# Side-chain replacements in a minibinder against a cupredoxin domain-containing protein

The starting design was a 76-residue minibinder that set two helices against a site made mostly of loops on its target, a cupredoxin domain-containing protein.

Target sequence: MARPKTFQTLLLASGLILTVGACSPPAGPTPSPSSTMTMDMGSSSQATIHVKDFAFTGANSAAAGTRISVMNMDGEAHSVTADDGSFDVTVQPGKTLDFTVPAKPGTYTYHCKFHADMHGTLTVR

Starting design: DLVMEYYEQIQEVGKSIRLANRRIRELKREYRRVRRGSRRGREIMREIRKLMRRVSENEGFLRELIMKFMIAILLQ

This is the structural model for those sequences.
């Protein structure tokens, strides 16, 4: 169900509202790699999906039935939502949450349910 | 519970659009202060274009969510 990011509902280019306070999230402007002394290991023994600058990076595979982390480095909420519905986690700004990888091996495409342009893939072995 | 899920998505998408538009305005102000043709100027324009695309896509997405929300209310 991954729609092309160019789905054409662009006809409604107006109608922006400023309802909620325009709070700038306190998240830092950069995903600093200096938070730890480990060289480029970002993740520990547990795989970690990184969400930064409205993109999914980091881990793209995990063993079936194991835990995987989602680290949201942005100042907005994001989700890791499987296109087939097998997982759905929402991660608030600056937080890290874990979920259990599906038990069935395979390739799972996923998206953020708040941002139409965010997609990723998790290979479960 | 579908109604509440769409409502929450609508709120988050709407907030994201407003934040992106504010950032675009900030970047446009900075762009007026940089040297024309500079590396910084090109970086600012690239970021503005990225944000404008995000806003455009999310505005379409928001409209779809609002339609689904209204349909979910009618089917309750």
């Amino acid at each position: 169900m991954a729609r092309p990011k160019t789905f054409q509902t662009l006809l409604l280019a107006s109608g922006l509202i400023l309802t909620v306070g325009a709070c700038s999230p306190p998240a830092g402007p950069t995903p600093s790699p200096s938070s730890t002394m480990t060289m480029d290991m970002g993740s520990s023994s547990q795989a970690t999906i990184h969400v930064k600058d409205f993109a999914f990076t980091g881990a793209n595979s995990a063993a079936a039935g194991t835990r995987i982390s989602v680290m949201n480095m942005d100042g907005e909420a994001h989700s890791v939502t499987a296109d087939d519905g097998s997982f759905d986690v929402t991660v608030q700004p600056g937080k890290t949450l874990d979920f259990t990888v599906p038990a069935k091996p395979g390739t799972y495409t996923y998206h953020c349910k708040f941002h139409a342009d965010m997609h990723g893939t998790l290979t479960v072995r | 519970d579908l109604v509440m899920e769409y409502y929450e998505q609508i709120q988050e998408v709407g907030k994201s659009i407003r934040l992106a538009n504010r950032r675009i305005r900030e970047l446009k102000r900075e762009y007026r202060r940089v040297r024309r043709g500079s590396r910084r100027g090109r970086e600012i324009m690239r970021e503005i274009r990225k944000l404008m695309r995000r806003v455009s896509e999310n505005e379409g997405f928001l409209r779809e969510l609002i339609m689904k929300f209204m349909i979910a209310i009618l089917l309750q």

On binder helix 1, Gln9, Glu12 and Val13 gathered around target Phe114, with Gln9 also reaching target Lys113. Binder Ser16 hydrogen-bonded to target Glu76 and His115, and binder Leu19 rested against that same glutamate.

On helix 2, Phe61 covered target Lys113, Phe114 and Ala116, and binder Asn58 hydrogen-bonded to the backbone of that alanine. Binder Arg54 lay against target Phe54, and binder Lys50 formed a salt bridge with target Asp53. Binder Glu47 and Glu57 sat near like charges, target Asp53 and Asp117 respectively.

All structures and changes in binding were computed predictions, and none was checked by experiment. Each design was made from, and compared with, the best one so far, called the template.

## S56G+E57D

The paired replacement S56G+E57D on helix 2 was expected to help binding. Position 56 had no lasting target contact as either serine or glycine, and Asp57, like the glutamate before it, lay near target Asp117. The binder shifted, and the shorter acid may have eased the repulsion, although the two effects could not be separated. This design became the template.

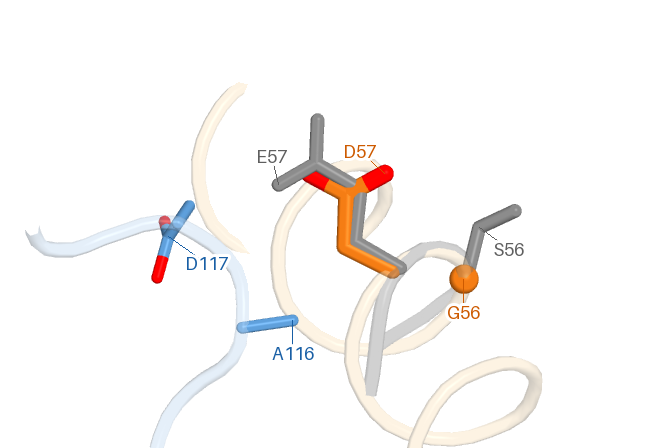
S56G+E57D near target Ala116 and Asp117, with old side chains in gray, new ones in orange and target residues in blue. Throughout, dashed lines are the polar contacts of just the one model drawn; the discussion ignores those that don't recur across predictions.

## V13T+F61L

Combining V13T with F61L was expected to hurt binding severely. In the template, Val13 touched target Phe114 and binder Phe61 spanned the target loop from Lys113 to Ala116. With both replaced, the binder could not be placed reliably. Lost nonpolar packing was a plausible cause, but either replacement could have been responsible, and the pair was dropped.

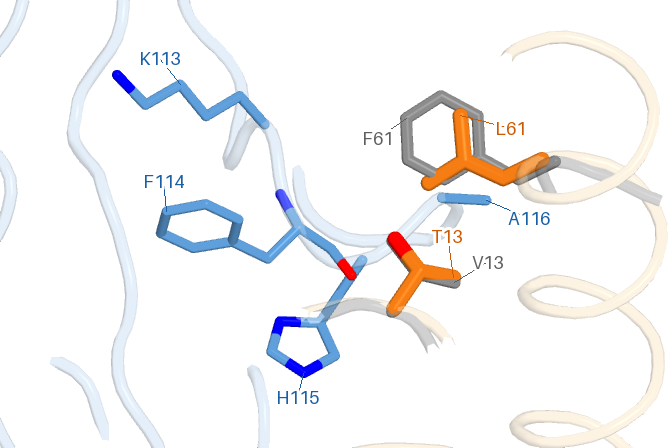
V13T+F61L overlaid on the template's pose, beside target Lys113 to Ala116.

## F61W

F61W was expected to leave binding about the same. The binder moved, and tryptophan kept the contact with target Ala116 while exchanging the rest of phenylalanine's packing for a hydrogen bond to the backbone of target Lys113. The indole ring offers both an aromatic face and a donor, so gain and loss may have balanced. The template kept Phe61.

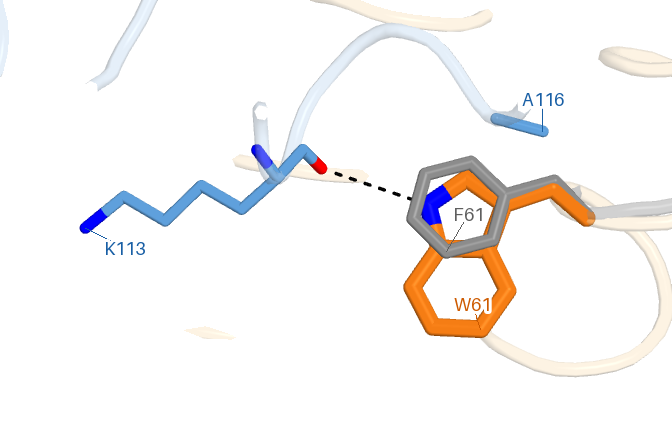
F61W with target Lys113 and Ala116.

## V13T

On its own, V13T was expected to help. Where valine had simply leaned on target Phe114, threonine hydrogen-bonded to its backbone. Threonine is similarly sized and branched, so it probably supplied a polar partner without crowding the loop. The pose also adjusted, and binder Arg54 gained a salt bridge with target Asp53.

Thr13 was carried forward. The result pointed to Leu61, alone or in combination, as the difficulty in V13T+F61L.

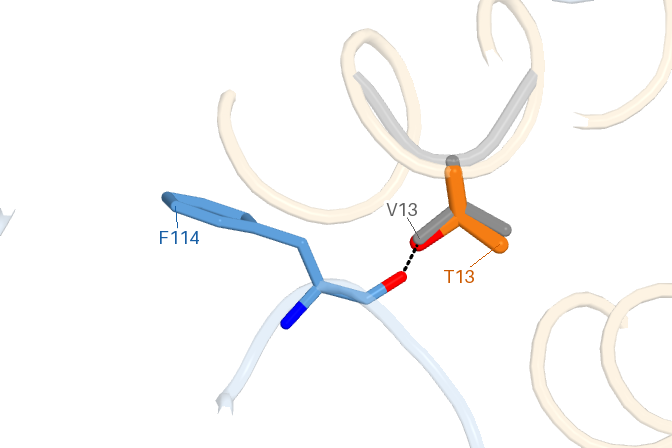
V13T beside target Phe114.

## R18I

A large loss of binding was predicted for R18I on helix 1. Neither arginine nor isoleucine made a consistent target contact, so although the binder moved, the contacts did not explain the loss. Arg18 stayed.

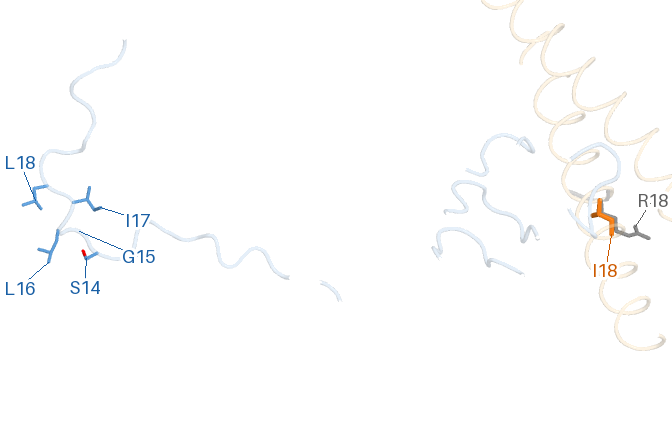
R18I with the target segment from Ser14 to Leu18.

## R18K

At the same position, R18K was expected neither to help nor to hurt. The pose shifted, and lysine likewise formed no stable contact. Set beside the isoleucine result, this suggested that a flexible, positively charged side chain suited the position, perhaps through an effect on the binder's own helix. The template was unchanged.

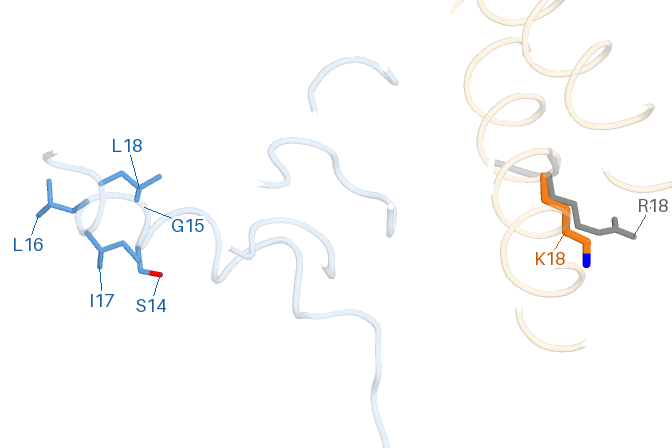
R18K with target Ser14 to Leu18.

## S16A+M70I

The design carrying S16A+M70I was expected to hurt binding greatly. Alanine lacked the hydroxyl through which Ser16 had bonded to target Glu76 and His115, whereas Met70 on helix 2 had not engaged the target. No dependable binding arrangement emerged. The lost hydrogen bonds were the likelier cause, but neither replacement was tested alone, and neither was kept.

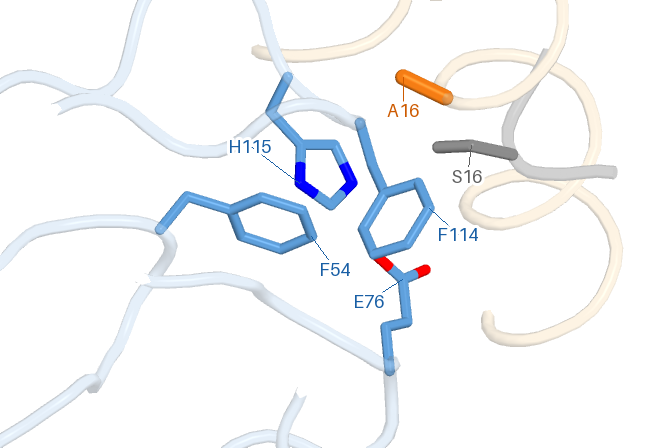
S16A among target Phe54, Glu76, Phe114 and His115.

## F61H

With F61H, binding was expected to suffer badly. Phenylalanine had lain along target Lys113 to Ala116, but the histidine variant had no well-defined position on the target. Histidine is smaller and more polar, so an aromatic ring alone appeared insufficient. Phe61 was retained.

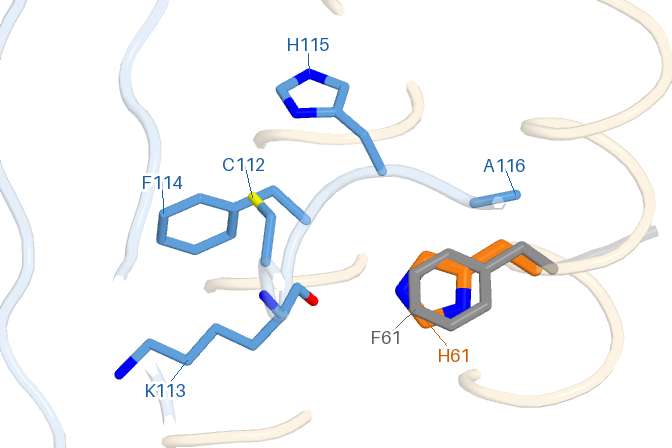
F61H overlaid on the template's pose, with target Cys112 to Ala116.

## F61L+F69L

F61L+F69L, both on helix 2, was expected to hurt substantially. Of the two original rings, only Phe61 had steadily touched the target, and the variant's placement was uncertain. A contribution from position 69 could not be excluded, but both designs containing Leu61 had now fared poorly, suggesting that a branched aliphatic group could not stand in for the flat ring. The pair was discarded.

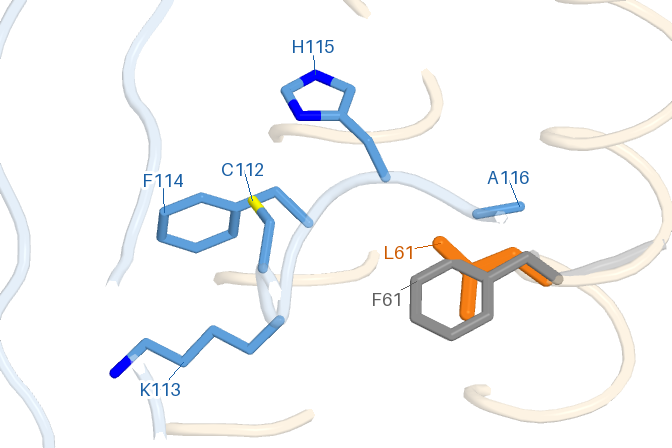
F61L superimposed on the template's pose, beside target Cys112 to Ala116.

## F61D

The replacement F61D was expected to hurt binding sharply. It removed the ring that had covered target Lys113 to Ala116, and no trustworthy pose remained. Aspartate offers little nonpolar surface and may also have been repelled by nearby target Asp117. The template again kept Phe61.

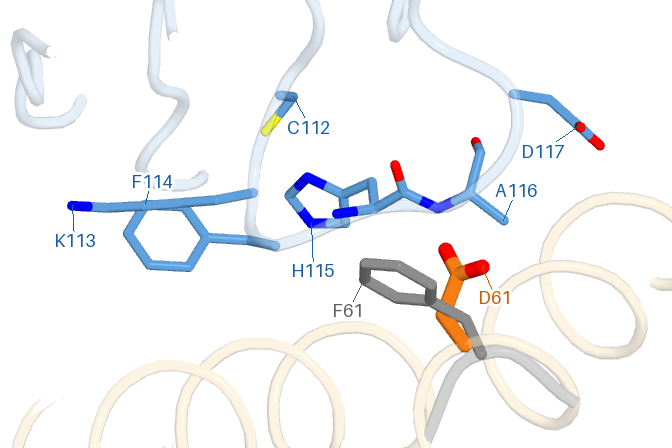
F61D overlaid on the template's pose, with target Cys112 to Asp117.

## L19S

On helix 1, L19S was expected to hurt considerably. Leucine had rested against target Glu76, whereas serine only grazed it in a shifted pose. Glutamate has a nonpolar stretch behind its charged tip, and leucine was probably large enough to cover it where serine was not. Leu19 stayed.

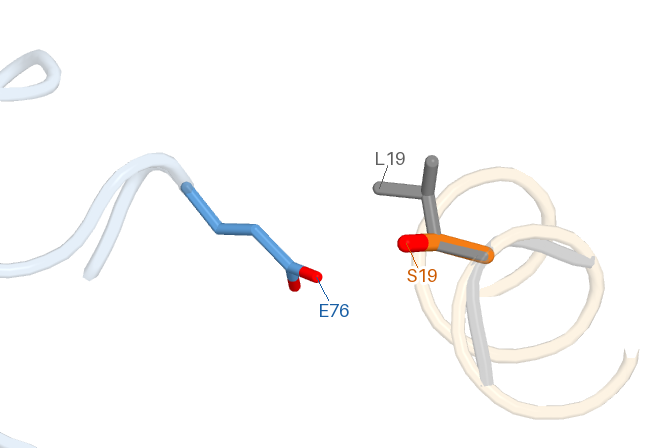
L19S beside target Glu76.

## L74E

Near the end of helix 2, L74E was expected to hurt binding. The binder moved, but neither side chain held a contact with the target, leaving the cause unclear. The replacement was not adopted.

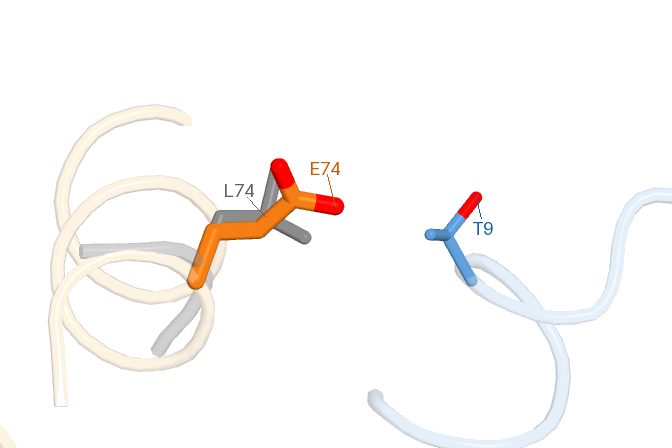
L74E shown with target Thr9.

## D57E

Restoring the original glutamate through D57E was expected to hurt a great deal. Asp57 had already been close to the negative charge of target Asp117, and with the longer acid the binder could no longer be positioned with confidence. Greater reach may have sharpened the repulsion. The starting design had accommodated Glu57, however, so the penalty probably depended on the intervening replacements. Asp57 remained in the template.

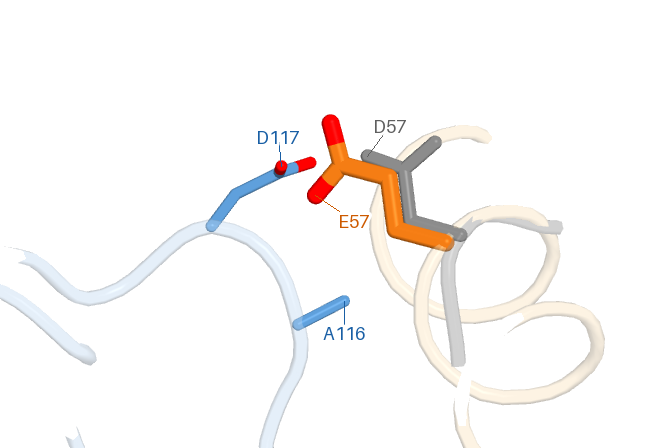
D57E superimposed on the template's pose, near target Ala116 and Asp117.

## D57A

D57A was expected to help binding. In an adjusted pose, alanine lightly brushed target Ala116 and Asp117, and the pairing of like charges at this position was gone. With so little new contact, the benefit probably came from relieved repulsion, perhaps aided by alanine's preference for helices. Ala57 joined Thr13 and Gly56 in the template.

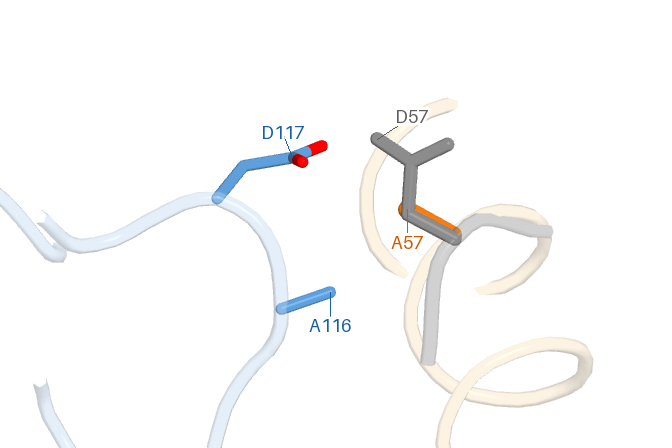
D57A with target Ala116 and Asp117.

## E12P

Introducing proline into helix 1 through E12P was expected to hurt severely. Proline met target Phe114 just as glutamate had, so that contact did not account for the result. Proline lacks the backbone hydrogen used in helical bonding, and the shifted pose may have reflected distortion of the helix carrying Thr13 and Ser16. Glu12 was kept.

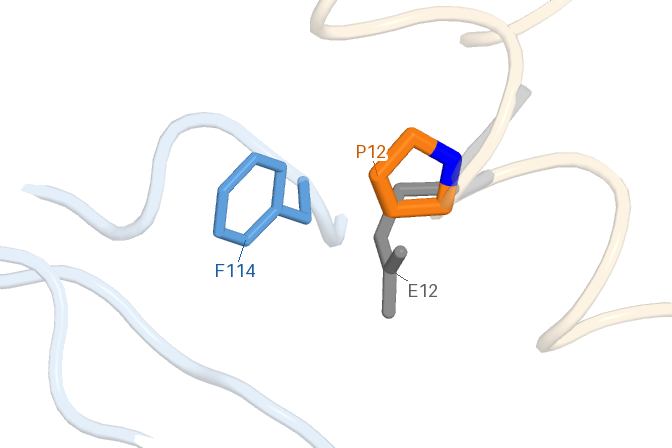
E12P beside target Phe114.

## F61M

For F61M, the prediction was a steep decline in binding. Phenylalanine had fitted against target Lys113 to Ala116, whereas the methionine variant found no convincing placement. Methionine is hydrophobic but slender and flexible, which supported the inference that this loop favored a broad, rigid face. The design was set aside.

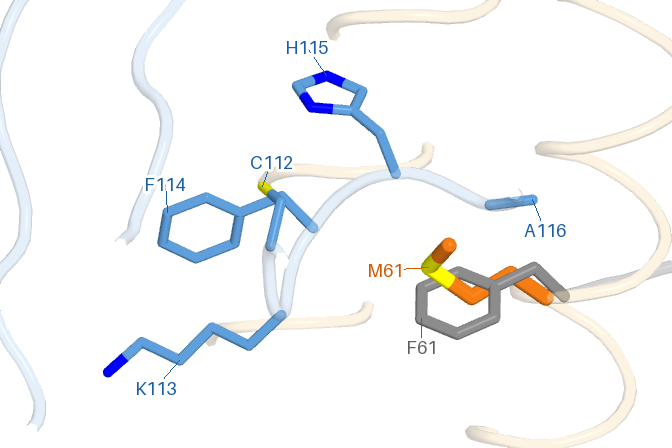
F61M overlaid on the template's pose, with target Cys112 to Ala116.

## E12R+A57M

Together, E12R+A57M were expected to hurt binding greatly. Glu12 had lain against target Phe114, and binder Ala57 had skimmed target Ala116 and Asp117. The variant gave no reliable pose for comparison. Charge reversal near target Lys113 or extra bulk at position 57 could have interfered, but the design did not distinguish them. Neither was retained.

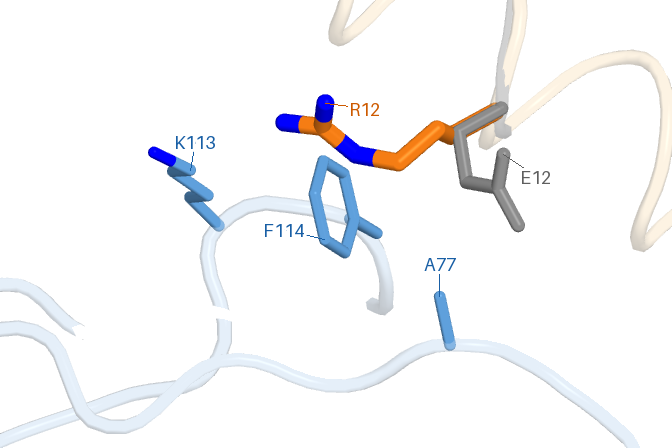
E12R superimposed on the template's pose, with target Ala77, Lys113 and Phe114.

## The final design and the target's preferences

The best design was V13T+S56G+E57A relative to the start. Its predicted binding was much better than that of the starting design, and its interface was modelled with confidence.

Final sequence: DLVMEYYEQIQETGKSIRLANRRIRELKREYRRVRRGSRRGREIMREIRKLMRRVGANEGFLRELIMKFMIAILLQ

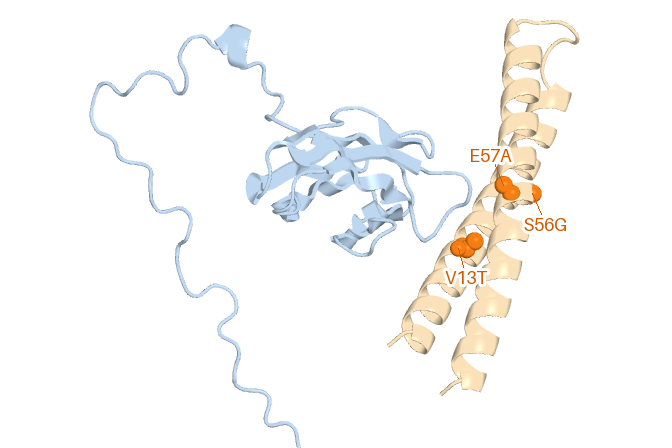
The final complex, with the target in pale blue, the binder in pale orange and side chains that differ from the start as orange spheres.

The predictions favored a binder that held the target's Lys113 to Ala116 loop with both helices. Binder position 61 did best with a large hydrophobic aromatic, phenylalanine or tryptophan, while designs with histidine, aspartate, methionine or leucine fared much worse. Position 13 favored threonine, which bonded to the loop's backbone, and position 57 favored small, neutral alanine over an acid beside target Asp117.

At target Glu76, the favored arrangement combined a bulky nonpolar residue at binder position 19 with a small hydrogen-bonding one at position 16, although Ser16 was replaced only in a pair. Binder Gln9, Glu12 and Arg54 added packing, Lys50 a salt bridge and Asn58 a hydrogen bond, but their alternatives were largely or wholly unexplored.

The predictions also argued against proline at binder position 12, isoleucine in place of a positive residue at 18, and glutamate at 74. The last two showed that positions without a lasting target contact could still affect modelled binding.